# Mutations in a nanobody modelled against a Halarcobacter methyltransferase

The target was a class I SAM-dependent methyltransferase from Halarcobacter sp.

Target sequence: METLNHKFYYNSYLKYGISAKGVHWQSKKSQYIRFEVLTSFLEKIENHTLLDLGCGFAEYLNYLEINKITCKKYIGIDCEEFMIETAKKRYPNNRFLKANILEDDLEKVDYVICSGGYNLMNKVEFINAIENSFKIVKKGLIFNFLTKNNLHKLTIEEILKYSRNFTNKIDLNTNYLQNDATIYLKK

Starting nanobody (numbered sequentially, without an antibody scheme): QVKLEESGGGSVQAGGSLRLSCAASGHISSKSTMGWFRQVPGKEREGVARISRRGGTRWYADSVRDRFTISQDNAKNTVYLQMNSLKLEDTAIYYCTLARRPGYSSESDVAVWGQGTQVTVSS

Predicted starting complex, target first:
């Protein structure tokens, strides 16, 4: 079955290959700035398991390797089979799983990192994905999203309001790229 | 080679405020993180707050969140720690730190330490 998410990313992959445009970021520079911001929230990363939710081609793993940042264990998940197949070829010694945070039960990890993994989700899916992601973390969930021209139609204030149902330890950064926000939900 | 110079320490009554400053000399990579550790005598150093140079991502220890605010002025290579609602347990030597990567992991990631500045909170 072909979903909107599949059509969007697969068509971009066919057109752009493994690139920032293939995952619908404006550039590799902005993609890596987003990774830097997500990583800035992590504590004692070498002792922790990271789950890269919506990992795509595993570019976050490449970011970690280039910057010599080592975690205890990296796990990449994506709902698109072609993303997982490509990531496995790129990093044959790392764990990648086809999974959907909205539908599948996932094992607990220390941190979930989500860069762009919610990009094509509507309001209900976006909130459910955050909740499901937060249920599986021992330490915290760090995710980014577009604040304008997005499918979720939620403001930062609305996302923070819903998030306060899960935790009162919430951090926000909106100062790194235009129309971008990163939220950290700490356990 | 980078050096860190702290200022702004001192004595204050519980409930009061202090502002620490840390100026860095030399080149600071945009991938760097600056911040503060503290040490109560006889105890291990613990992270207090940090801010990434690019993006300005802030992190706080649970014991200080909502009371302390870290900020930066990258033109002056300076970070600030605004400490409000100070408690007796905040008494410690405060060290400015620099790590040469984004993300704070542990004190082993610290590349440069300041000499420390004393903060004393009295009742």

Binding was never measured, and all structures and outcomes described here were computed predictions.

## 1. R to K at position 54

The first mutant changed R to K at position 54, in the binder's CDR2 loop. The arginine lay against E36, on a target helix, and formed a salt bridge with it. In this variant, the predicted interaction with the target was greatly weakened.

The mutant could not be placed reliably on the target. Lysine kept the positive charge, so the site probably depended on arginine's longer reach or its flat, hydrogen-bonding guanidinium group. The starting design remained the incumbent, the best design so far.

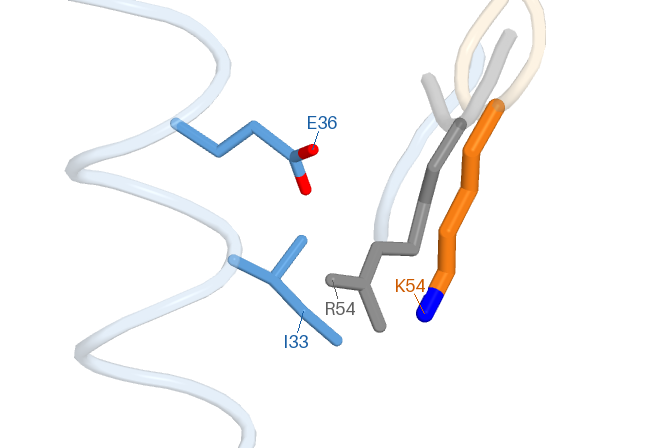
R to K at position 54, with the old side chain in gray, the new one in orange, and target residues I33 and E36 in blue. In every panel, a dashed line is a polar contact in that particular model; the text follows the consensus of the predictions, so the two can differ.

## 2. T to V at position 57 and R to S at position 101

This mutant combined T to V at position 57, in CDR2, with R to S at position 101, in CDR3. T57 rested on target S40 and F41 and hydrogen-bonded to target N173, while R101 leaned on target I69. The incumbent was predicted to be the better binder by a wide margin.

No dependable binding arrangement emerged. Valine resembles threonine in shape but lacks its hydroxyl, and serine is much shorter than arginine. Either loss could have been responsible, and neither mutation was kept.

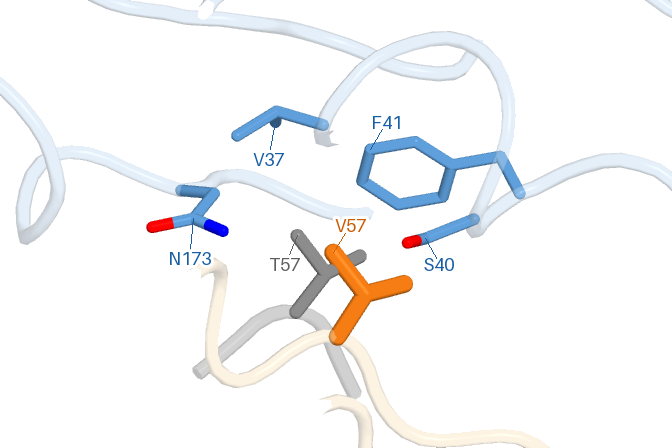
T to V at position 57, with target residues V37, S40, F41 and N173.

## 3. R to T at position 58

The mutation of R to T at position 58 replaced a CDR2 residue that only grazed target F41. The computed call was worse binding than the incumbent's.

The binder's position on the target became uncertain, which so light a contact did not explain. The arginine may have helped to hold neighbouring binder residues T57 and W59 in place. It was retained.

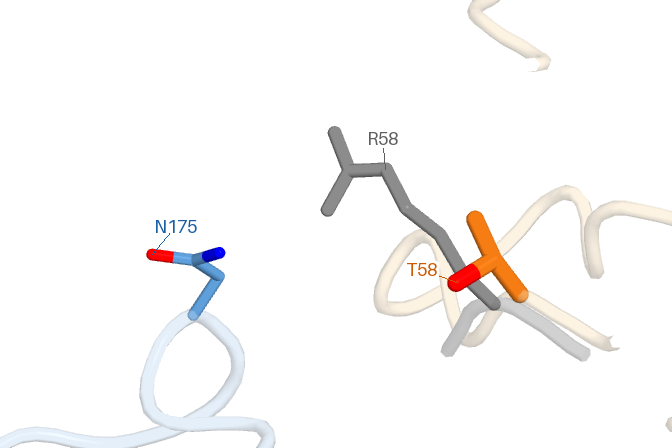
R to T at position 58, with target residue N175.

## 4. S to T at position 52

Changing S to T at position 52 added a methyl group to a CDR2 residue in faint contact with target S40. With this mutation, the modelled binder held the target about as firmly as before.

Threonine touched S40 just as lightly, so the extra bulk appeared to be tolerated without adding anything. The incumbent was unchanged.

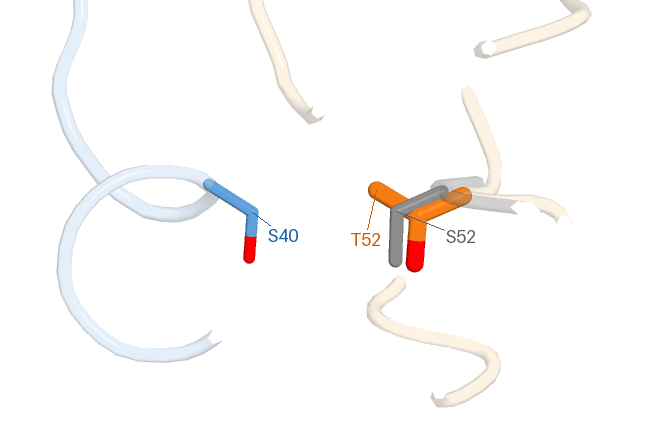
S to T at position 52, with target residue S40.

## 5. G to Y at position 55

The next mutation was G to Y at position 55, in CDR2, where the glycine backbone hydrogen-bonded to target N173. When the binder took on this mutation, its predicted engagement with the target was greatly enhanced.

Y55 kept the backbone bond and settled against target I33, E36, V37 and Y176. Its ring probably covered a largely hydrophobic patch that glycine, with no side chain, had left open. Elsewhere, the binder's framework residues D62 and R65 gained close contact with target K169. This mutant became the incumbent.

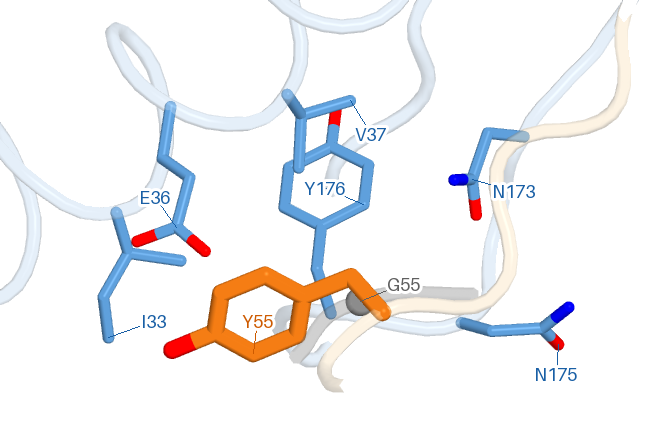
G to Y at position 55, with target residues I33, E36, V37, N173, N175 and Y176.

## 6. D to S at position 109

In CDR3, D to S at position 109 replaced an aspartate that sat near the similarly charged target E46. In the serine variant, the predicted interaction was preserved at about the same strength.

S109 made no lasting contact with the target. Any repulsion from the aspartate may have been too weak for its removal to matter. The mutation was not carried forward.

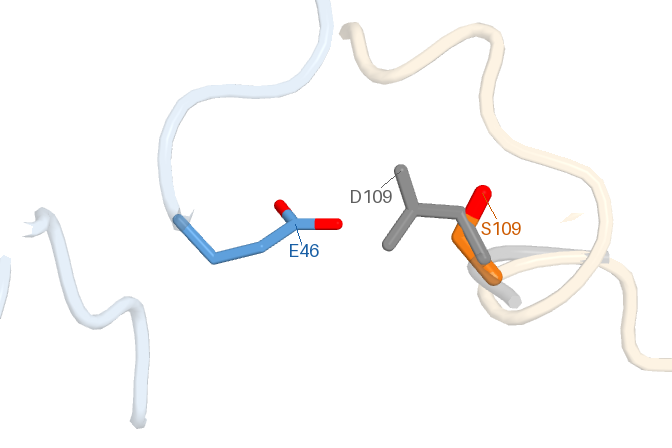
D to S at position 109, with target residue E46.

## 7. S to T at position 52, alongside Y55

S to T at position 52 was now made in the incumbent carrying Y55, where the serine still only brushed target S40. The mutant was predicted to outperform the incumbent as a binder.

T52 also only brushed S40, so the contacts did not explain the gain. Because the same mutation had been neutral with G55, the more rigid, branched threonine may have steadied a loop shape that suited Y55. The design with T52 and Y55 became the incumbent.

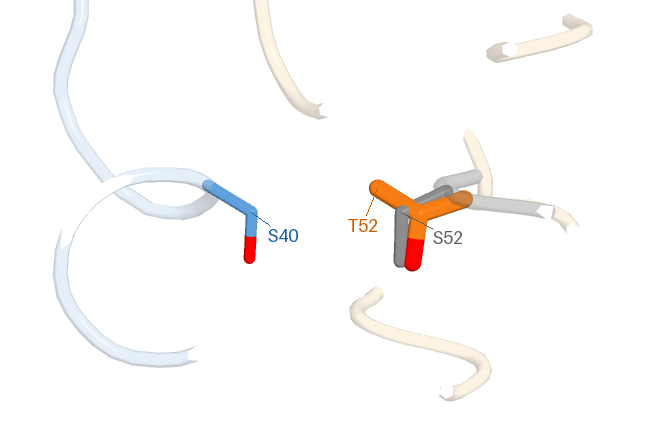
S to T at position 52, shown with target residue S40.

## 8. R to T at position 53

R to T at position 53 removed a positive charge from a CDR2 site with no persistent target contact. The call on predicted binding was essentially no difference.

T53 did not engage the target either. Unlike the adjacent R54, this arginine appeared dispensable, but replacing it offered no advantage and the incumbent stood.

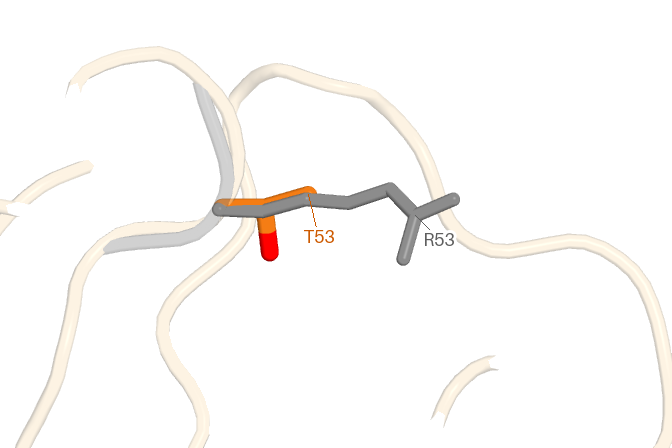
R to T at position 53, with no target residue near enough to be drawn.

## 9. K to T at position 31

In CDR1, K to T at position 31 shortened a side chain that just reached target N67. With threonine, the binder was expected to hold the target about as firmly.

T31 had no steady partner on the target, suggesting that the lysine's glancing contact had contributed little. K31 stayed in the design.

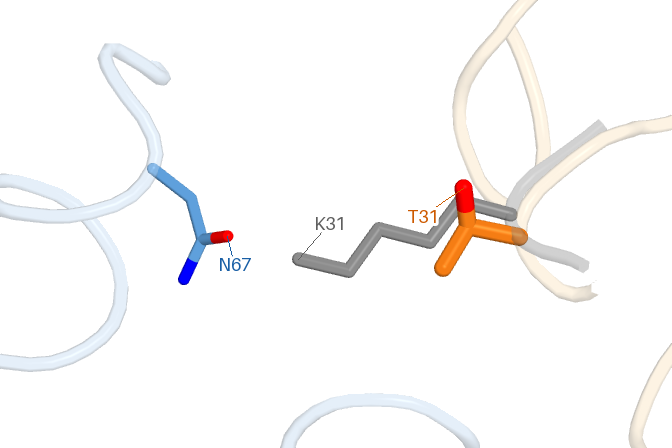
K to T at position 31, with target residue N67.

## 10. G to A at position 103

G to A at position 103 placed a methyl group on a CDR3 residue that skimmed target S40 and L42. When the binder took on alanine, its modelled engagement was essentially preserved.

A103 sat against target S40. There was apparently room for a small side chain, but the contact brought no clear benefit and the mutation was not adopted.

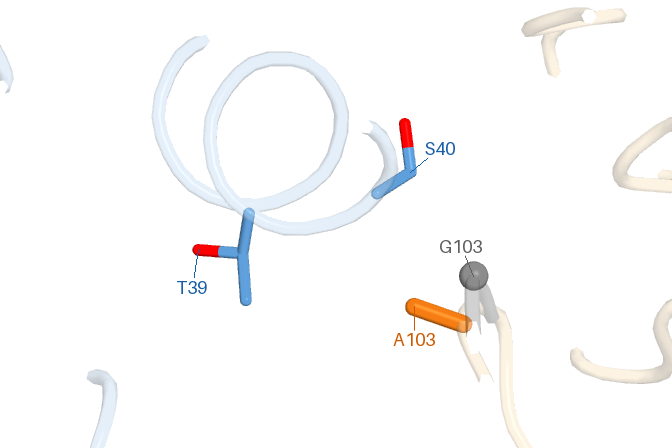
G to A at position 103, with target residues T39 and S40.

## 11. T to L at position 57

This mutant carried T to L at position 57. In the incumbent, this CDR2 threonine hydrogen-bonded to target S40 and N173 and fitted against S40 and F41. In the leucine variant, the predicted interaction was severely weakened.

No reliable complex was obtained. Leucine is larger than threonine and its side chain cannot form hydrogen bonds. Together with the earlier double mutant containing valine, this suggested a need for the hydroxyl, possibly compounded here by crowding. T57 was kept.

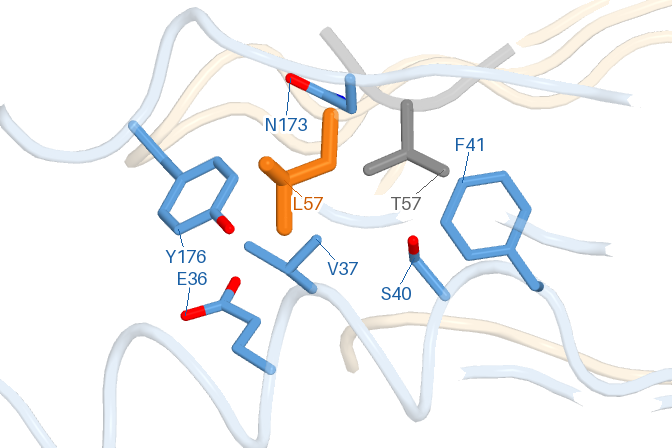
T to L at position 57, with target residues E36, V37, S40, F41, N173 and Y176.

## 12. T to D at position 52

T to D at position 52 introduced an acidic side chain where the CDR2 threonine lightly touched target S40. The incumbent was predicted to remain the better binder.

D52 brought its negative charge close to target E36, the salt-bridge partner of binder R54. Repulsion was the likely cause, since the uncharged serine and threonine had both been accommodated. T52 was retained.

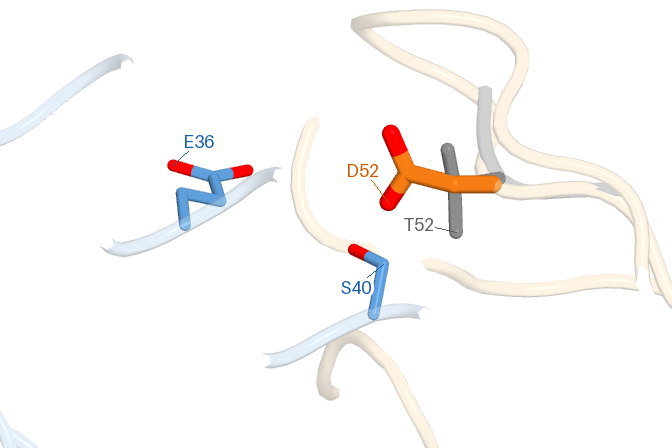
T to D at position 52, with target residues E36 and S40.

## 13. Y to V at position 104

In CDR3, Y to V at position 104 removed an aromatic ring that lay against target I45. The computed call was no appreciable difference in binding.

V104 made no sustained contact with the target, which implied that the ring contributed little in this incumbent. The design kept Y104.

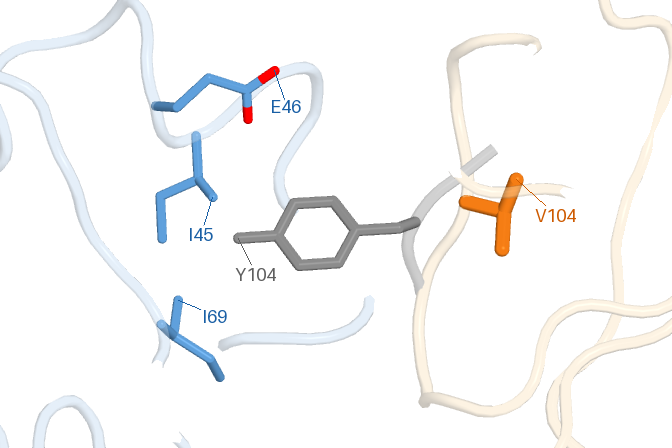
Y to V at position 104, with target residues I45, E46 and I69.

## 14. A to F at position 99 and D to S at position 109

Two CDR3 mutations were combined, A to F at position 99 and D to S at position 109. Neither residue was in regular contact with the target in the incumbent. With the pair, the modelled binder held the target more firmly.

F99 made no steady contact and S109 only grazed target E46, but contacts shifted in the loop between them. Binder R101 gained a hydrogen bond to the backbone of target K68, and binder P102 moved from target E36 to T39 and S40. In CDR2, R50 lost its hydrogen bond to the backbone of target S40.

The gain therefore seemed indirect, perhaps arising from a reseated CDR3. S109 alone had been neutral in an earlier incumbent, but F99 was never tested alone, so neither could be given sole credit. The double mutant became the incumbent.

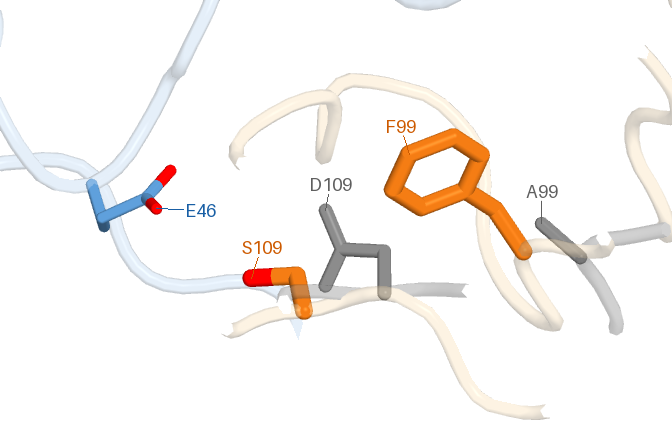
D to S at position 109 and A to F at position 99, with target residue E46.

## 15. R to K at position 101 and Y to F at position 104

This mutant paired R to K at position 101 with Y to F at position 104, both in CDR3. R101 hydrogen-bonded to the backbone of target K68. Y104 now nestled against target I45, E46 and I69 and hydrogen-bonded to the backbone of target T70. The prediction left the incumbent as the better binder.

K101 bonded to the backbones of target N67 and K68, while F104 kept the ring contacts but lost the bond to T70. The missing tyrosine hydroxyl was a plausible cause, although an effect of the lysine could not be excluded. Both mutations were dropped.

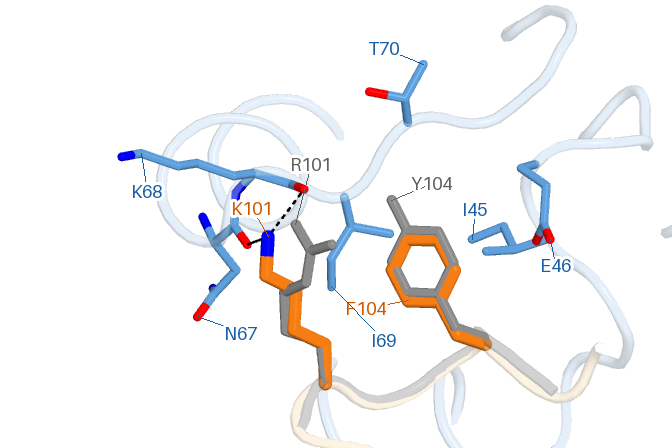
Y to F at position 104 and R to K at position 101, with target residues I45, E46, N67, K68, I69 and T70.

## 16. Y to I at position 104

Y to I at position 104 put a branched aliphatic side chain in place of the tyrosine that contacted target I45, E46, I69 and the T70 backbone. In this variant, the computed interaction with the target was weakened.

I104 made only marginal contact with I45 and E46, and the contacts with I69 and T70 were gone. Valine had been tolerated when the tyrosine rested on I45 alone, so the position had probably gained importance as its contacts broadened. Y104 was kept.

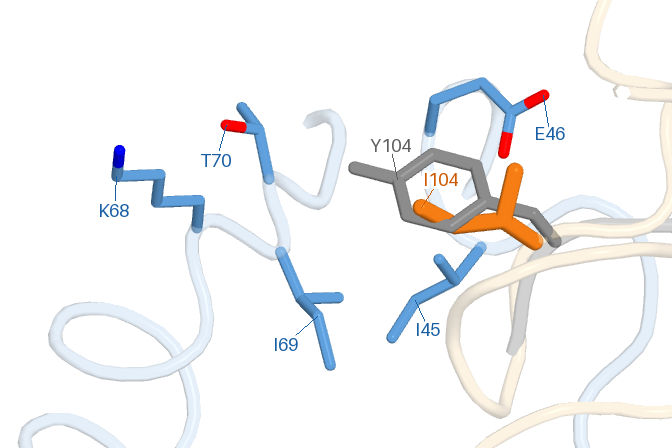
Y to I at position 104, with target residues I45, E46, K68, I69 and T70.

## 17. T to L at position 57, alongside F99 and S109

T to L at position 57 was made in the incumbent carrying F99 and S109. The threonine still lay against target S40 and F41, with hydrogen bonds to S40 and N173. The incumbent was predicted to be by far the better binder.

Again, the leucine mutant had no well-defined placement on the target. The altered CDR3 apparently could not compensate for losing the small polar residue in CDR2, and the incumbent stood.

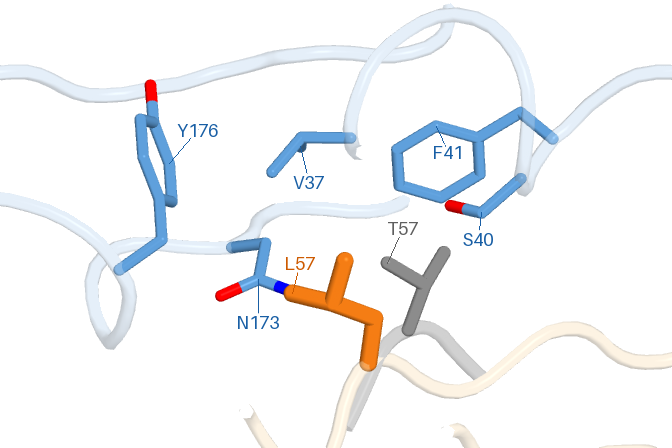
T to L at position 57, with target residues V37, S40, F41, N173 and Y176.

## The best design and what the predictions favored

The best design carried S to T at position 52, G to Y at position 55, A to F at position 99 and D to S at position 109. It was predicted to bind far better than the starting nanobody, and its interface was modelled with confidence.

Final sequence: QVKLEESGGGSVQAGGSLRLSCAASGHISSKSTMGWFRQVPGKEREGVARITRRYGTRWYADSVRDRFTISQDNAKNTVYLQMNSLKLEDTAIYYCTLFRRPGYSSESSVAVWGQGTQVTVSS

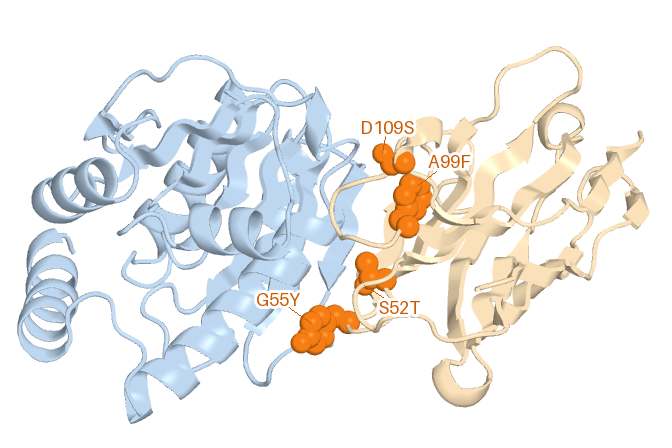
The whole final complex, with the target in pale blue, the binder in pale orange, and side chains that differ from the start as orange spheres.

In CDR2, the predictions favored an arginine at position 54 to pair with target E36, a tyrosine at 55 to cover the patch around target I33, V37 and Y176, and a small hydrogen-bonding threonine at 57 for target S40 and N173. They also favored R58 and, once Y55 was present, T52, although neither made much direct contact.

In CDR3, they favored F99 with S109, and in that setting a tyrosine at 104, whose ring met target I45, E46 and I69 and whose hydroxyl could reach the T70 backbone. Binder R101, G103 and S105 also hydrogen-bonded to the target backbone. Further modelled contacts, untested by mutation, included binder W59 with target E43 and framework salt bridges from D62 to target K169 and K186 and from R65 to target D171.

The predictions argued against lysine at binder position 54, leucine at 57, threonine at 58, a negative charge at 52 near target E36, and replacing Y104 with an aliphatic residue once its ring was fully engaged.